# Side-chain preferences at a nanobody interface with SUMO1

The starting design is a nanobody (VHH) with no reliably predicted position on its target, small ubiquitin-like modifier 1 (SUMO1). All structures and effects on binding described here come from computation rather than experiment.

Target sequence: MSETPADNHNGEQEQQQENKDQDQPQSLQLKVKNAEGKEVMFKLKRGTPLRKLMDAYCTREGLPSDGVRFLYDGERINRDSTPQELDMQDQDEIDALVEQTGGCGLF

Starting nanobody: QLQLVESGGGLVQAGGSMRLSCAASGSLRRRYVGWHRQAPGKQRELVAAIEGGKTSYDDSVKGRFTISRDNTKNTVYLQMNSLKVEDTAVYYCARESFTIPGAFFWGQGTQVTVSS

Co-folded model of the target and the binder:
């Protein structure tokens, strides 16, 4: 389960953004999709490093933290990148590709 | 790893039309994508580009070519109308990398041959 469920939505405590004239909410939902088509939703602030999403995904799926490659728009994303730096939008998709590393885990 | 695959090229008579497709293995969203072409013995040149909702064209194709994007199919198109023999070239699509400044991902190209 994501570490960032509804509690991260409390970033909407930035009340100045409740109007329709705001263009860029502080939080967004990102969809992580694996090769089998399974989707997991995460909500996080635009300034939060994506390692938080990556680690939460790996924990949820029972995978080692270095055993998944995350791609956004076909490019591998850095663990320290933020949604704001990559200009991610609400409902954007991240591809999660499971890798077999030196400690190969048989299914 | 982003992969780009061009298709839709072939032989067409002058004055004809052709639509090229650039299919991406990942979402293109608002990323810069350009169509380039390279005729034999010439340098590769930018023909048309799309970034966000903005398009641009080389003067030699303005009014004849239209670049467009369908994000539901992760595909960028080049509609080429009123084709001329001088449009004969290998056409490549390229998407700007956001992780390596100045770098582009390129497709393998598709041949367009316009006969008179």
């Amino acid at each position: 389960m994501s570490e960032t469920p509804a509690d991260n939505h409390n970033g909407e405590q930035e009340q100045q953004q409740e109007n329709k004239d705001q263009d860029q909410p502080q939080s967004l939902q990102l969809k992580v999709k694996n090769a089998e088509g399974k989707e997991v939703m995460f909500k996080l602030k635009r300034g939060t490093p994506l390692r938080k999403l990556m680690d939460a995904y790996c924990t949820r799926e029972g995978l080692p933290s270095d055993g998944v490659r995350f791609l956004y728009d076909g490019e591998r994303i850095n663990r320290d990148s933020t949604p704001q730096e990559l200009d991610m939008q609400d409902q954007d998709e991240i591809d999660a590709l499971v890798e077999q590393t030196g400690g190969c885990g048989l299914f | 790893q982003l992969q780009l695959v061009e298709s839709g090229g072939g032989l067409v008579q002058a004055g004809g039309s052709m639509r090229l497709s650039c299919a991406a293995s990942g979402s293109l969203r608002r990323r810069y994508v350009g169509w380039h072409r390279q005729a034999p013995g010439k340098q590769r040149e930018l023909v048309a580009a799309i970034e966000g909702g903005k398009t641009s064209y080389d003067d030699s194709v303005k009014g004849r070519f239209t670049i467009s994007r369908d994000n539901t199919k992760n595909t960028v198109y080049l509609q080429m109308n009123s084709l001329k023999v001088e449009d004969t070239a290998v056409y490549y699509c390229a998407r700007e990398s956001f992780t390596i400044p100045g770098a582009f991902f390129w497709g393998q190209g598709t041949q367009v041959t316009v006969s008179s």

Residues are numbered sequentially along each chain, not by an antibody scheme. Each variant makes one swap in the nanobody and is compared with the reference, the best design up to that point.

## CDR1 and the base of CDR3

The first variant carries S27R in CDR1, where the uncertain starting pose leaves the serine's contacts unknown. Predicted binding is stronger, and the variant becomes the reference. R27 lies against target D73 and forms a salt bridge with target E93, suggesting that a long, positive side chain suits this acidic surface.

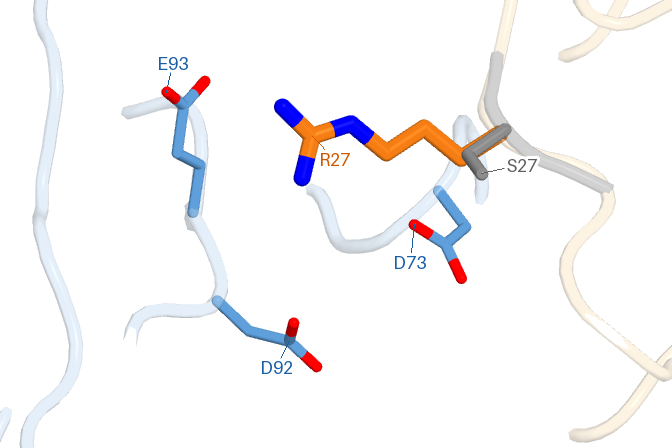
S27R near target D73, D92 and E93, with the old binder laid onto the new pose, the old side chain gray, the new one orange and target residues blue. Throughout, dashed lines are the polar contacts of just the one model drawn; the discussion ignores those that don't recur across predictions.

R31I replaces a CDR1 arginine that rests on target D73 and pairs with its charge. The swap is computed to be highly unfavorable. The nanobody can no longer be placed reliably, probably because isoleucine cannot supply the salt bridge.

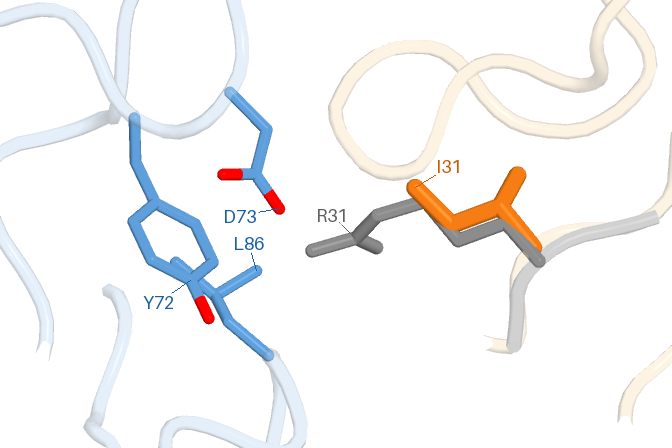
R31I laid onto the earlier pose, with target Y72, D73 and L86.

In CDR3, R95Y changes an arginine that hydrogen-bonds to the backbone of target D73 and forms a salt bridge with target E75. Predicted binding is far weaker, with no dependable pose. A neutral ring is presumably a poor substitute for a positive charge beside these acidic residues.

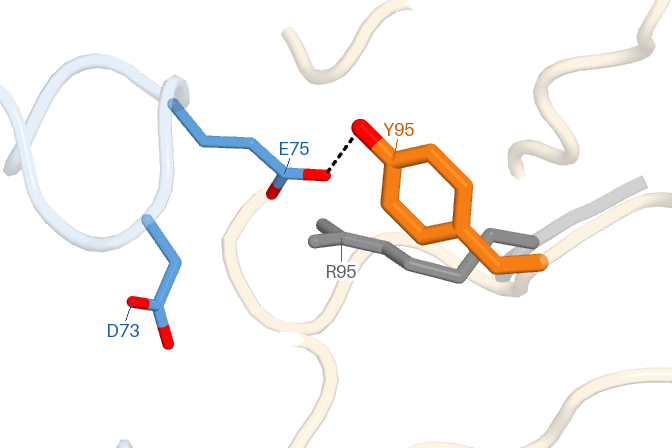
R95Y with target D73 and E75.

## CDR2

G53K adds a lysine where the glycine has no consistent contact with the target. Predicted binding is essentially unchanged, and the reference keeps G53. Although the pose shifts, the lysine finds no lasting partner either, so extra positive charge alone seems insufficient.

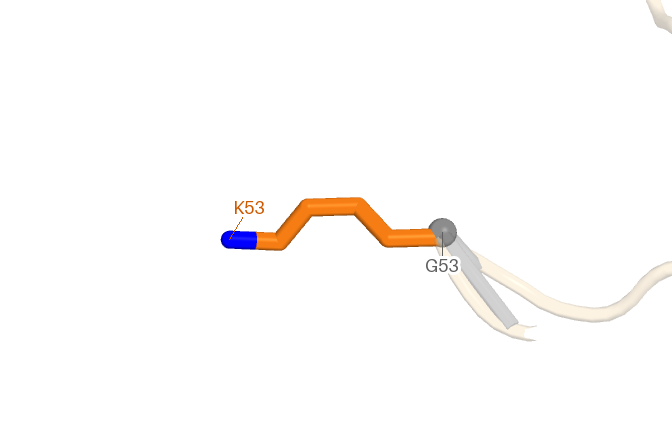
G53K with the old binder laid onto the new pose and no target residue close enough to draw.

## CDR3 and CDR1 along the target's acidic loop

T99S removes a methyl group from a CDR3 threonine that leans on target E75 and hydrogen-bonds to it through both backbone and side chain. This swap is computed to be favorable and joins S27R in the reference. S99 gives up the packing but keeps both hydrogen bonds and adds one to the backbone of target R76. The unbranched side chain may orient its hydroxyl more freely.

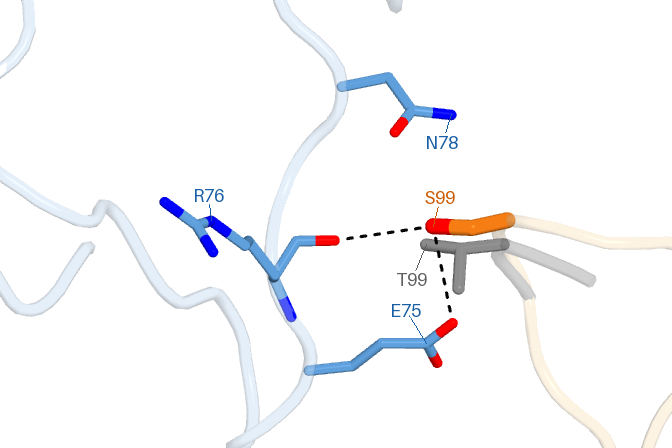
T99S with target E75, R76 and N78.

Next door, F98N replaces a ring that nestles against target Y72, E75 and L86, in a residue whose backbone hydrogen-bonds to E75. Predicted binding is much weaker. No clear pose emerges, plausibly because a small polar amide cannot cover the hydrophobic surface of Y72 and L86.

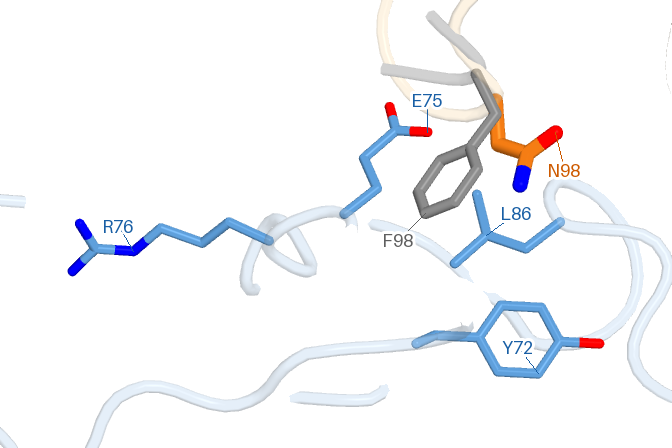
F98N with target Y72, E75, R76 and L86.

R29P alters a CDR1 arginine that forms salt bridges with target D73 and D92, hydrogen-bonds to Y72 and lies against Y72 and D73. The change is computed to be very unfavorable and leaves the pose uncertain. Proline lacks arginine's polar groups and restricts the backbone, and either effect could be responsible.

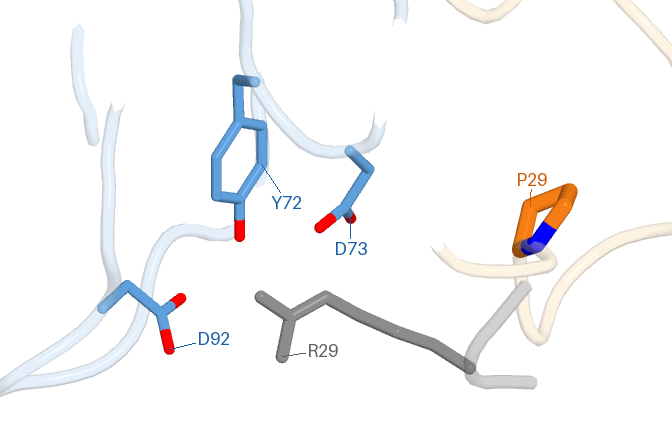
R29P laid onto the earlier pose, with target Y72, D73 and D92.

In CDR3, S97F exchanges a serine that hydrogen-bonds to target E75 for phenylalanine. Predicted binding is far weaker, and the nanobody has no settled placement. The ring cannot make the hydrogen bond and may also crowd the site.

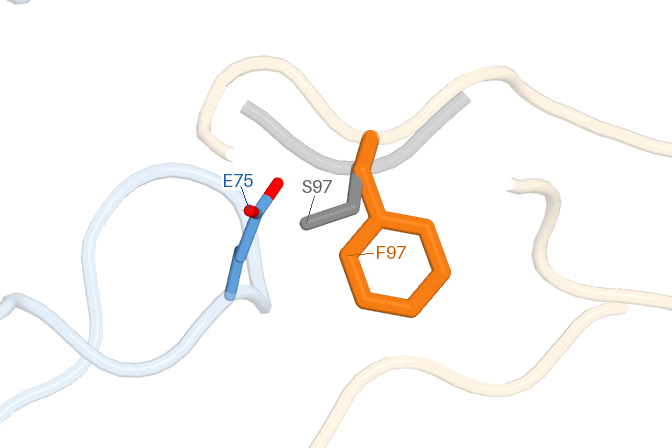
S97F with target E75.

F105Y adds a hydroxyl to a CDR3 ring that rests against target E75. It is computed to be unfavorable. Tyrosine packs against the same residue, so the contacts do not explain the loss.

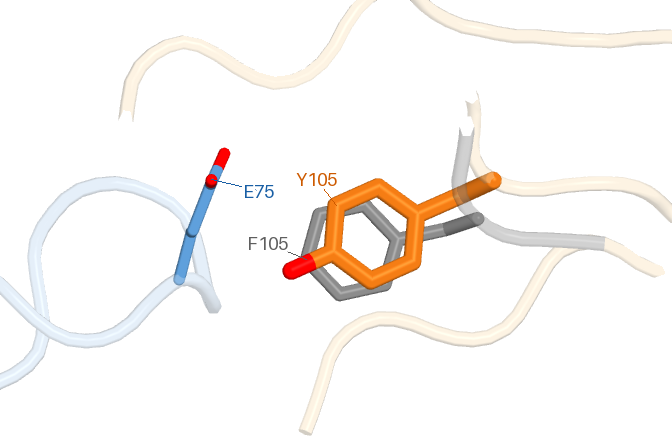
F105Y with target E75.

F98R puts arginine in place of the ring touching target Y72, E75 and L86. Predicted binding is much weaker, with no reliable pose. Even on an acidic surface, this position appears to need an apolar ring more than a positive charge.

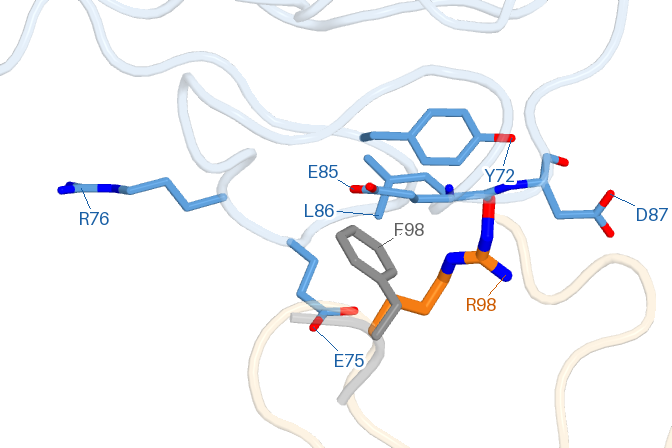
F98R with target Y72, E75, R76, E85, L86 and D87.

## The start of CDR1 and the middle of CDR3

G26R gives a side chain to a CDR1 position that only grazes target D73 and G74. The swap is computed to be unfavorable. R26 packs against both residues, but binder R27 loses its packing on D73, and binder R29 loses its hydrogen bond and packing with target Y72. These losses probably outweigh the gain.

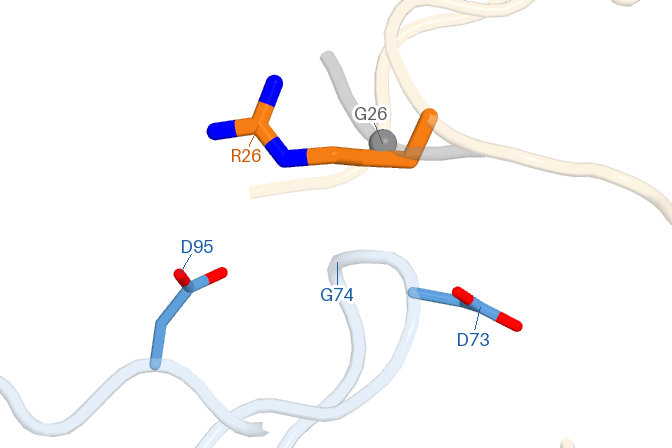
G26R with target D73, G74 and D95.

F98Y adds a hydroxyl to the CDR3 ring lying against target Y72, E75 and L86. Predicted binding is far weaker. Y98 keeps the old contacts and adds hydrogen bonds to the backbone of Y72 and E75. However, binder R29 no longer packs against target D73, and binder S99 loses its bond to target R76, so accommodating the hydroxyl may disturb both loops.

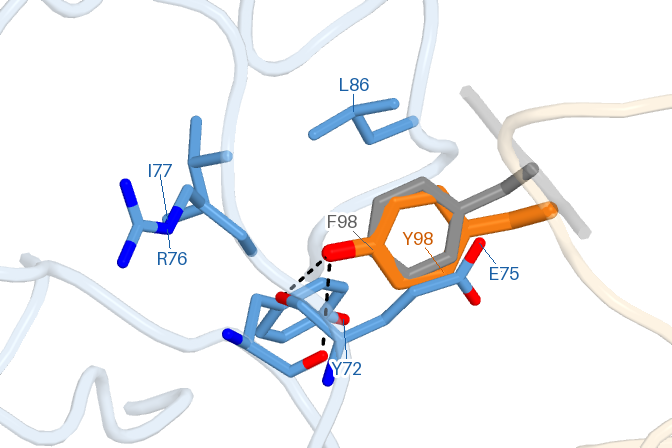
F98Y with target Y72, E75, R76, I77 and L86.

F98H substitutes a smaller, polar ring at the same contact with target Y72, E75 and L86. This variant is computed to be unfavorable. H98 makes the same contacts as Y98, and the pose shifts. Binder R27 regains a salt bridge with target E93 that the reference lacks, while binder R31 loses its packing on D73 and binder S99 a hydrogen bond to E75. Satisfying a polar ring again seems to cost contacts elsewhere.

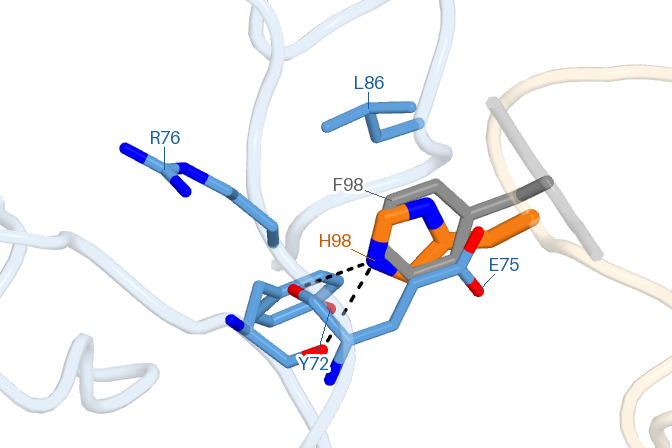
F98H with target Y72, E75, R76 and L86, the old binder laid onto the new pose.

S97K offers target E75 a lysine in place of the serine that hydrogen-bonds to it. Predicted binding is much weaker, and the pose becomes ill-defined. The charges are complementary, but lysine is probably too long for the site.

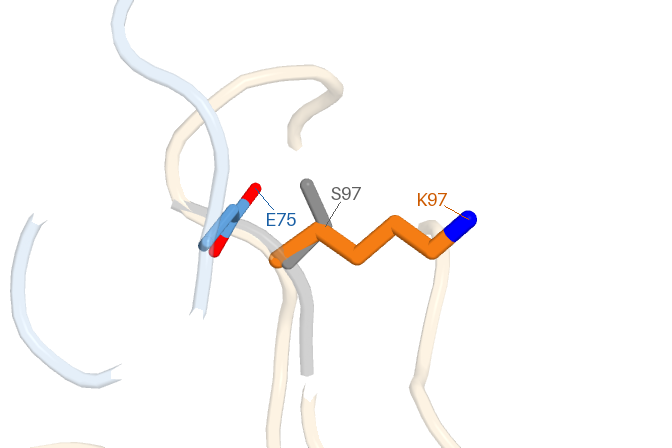
S97K with target E75.

S97N trades that serine, with its bond to target E75, for asparagine. The swap is computed to be strongly unfavorable, leaving no trustworthy pose. Because an amide can also donate hydrogen bonds, size and geometry are the likely problem.

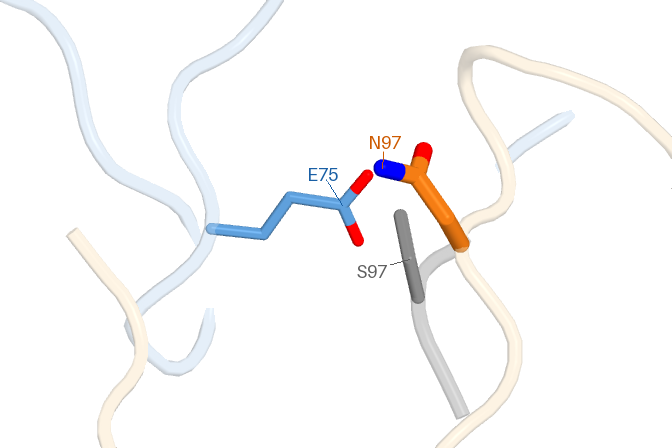
S97N with target E75.

In CDR1, G26H replaces the glycine that brushes target D73 and G74. Predicted binding is far stronger, and the swap enters the reference. H26 packs against both residues. Binder R27 loses its packing on D73, as it does with G26R, but binder R29 keeps its hold on target Y72. The compact ring appears to add contact without dislodging that arginine.

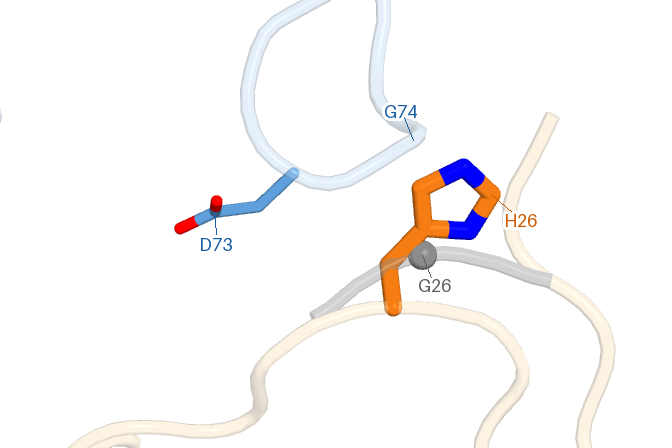
G26H with target D73 and G74.

With H26 in place, F98R again replaces the ring that meets target Y72, E75 and L86. It is computed to be highly unfavorable. R98 keeps the backbone bond to E75, touches L86 and hydrogen-bonds to the backbone of target E85, but no longer packs against Y72 or E75. Binder R29 and R31 also lose their packing on Y72 and D73, respectively, suggesting that the phenyl ring helps seat CDR1.

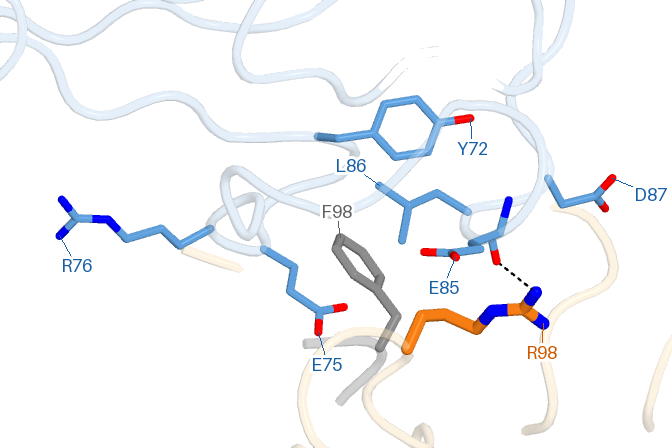
F98R with target Y72, E75, R76, E85, L86 and D87.

S97D introduces aspartate where serine hydrogen-bonds to target E75. Predicted binding is far weaker, with no well-defined pose. Repulsion from E75 probably adds to the cost of a larger side chain.

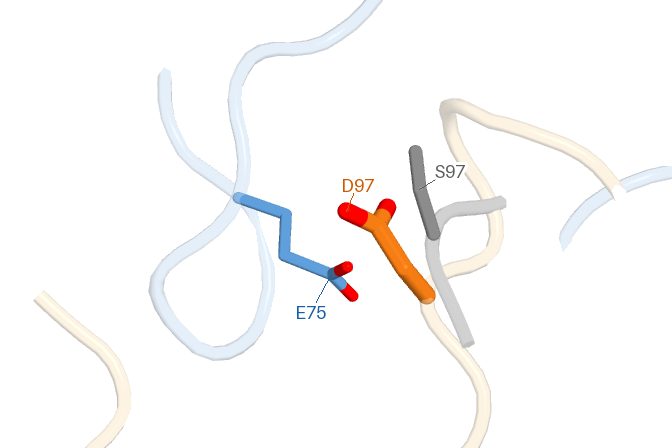
S97D with target E75.

## The interface as a whole

The best design combines S27R, T99S and G26H. Its predicted binding is far stronger than that of the start, and its interface is modelled with confidence.

Final nanobody: QLQLVESGGGLVQAGGSMRLSCAASHRLRRRYVGWHRQAPGKQRELVAAIEGGKTSYDDSVKGRFTISRDNTKNTVYLQMNSLKVEDTAVYYCARESFSIPGAFFWGQGTQVTVSS

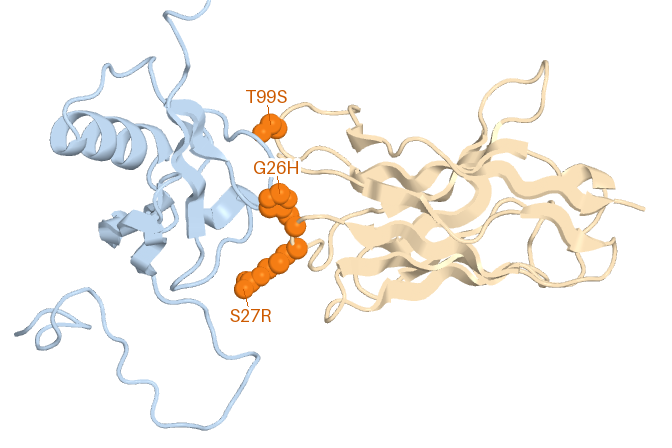
The final complex, with the target pale blue, the binder pale orange and the side chains that differ from the start as orange spheres.

The predictions favor a binder that grips the target's acidic loop from Y72 to N78 with both CDR1 and CDR3, while framework L2 forms a backbone-to-backbone hydrogen bond with target G74. In CDR1, they favor arginines at 29 and 31, both paired with target D73 and the former also with D92. Position 26 does best with histidine lying against target D73 and G74. Arginine improves on serine at 27 when introduced, although it has no steady contact in the final model.

CDR3 gathers around target E75. Here the predictions favor arginine at 95 for the salt bridge, small hydrogen-bonding serines at 97 and 99, and phenylalanines at 98 and 105, with F98 also covering target Y72 and L86. They argue against removing the arginines at 29, 31 or 95, enlarging S97, or making either phenylalanine more polar. Despite the target's acidity, they also disfavor arginine at 26 or 98 and lysine at 97: positive charge appears useful only where it reaches a carboxylate without displacing other contacts.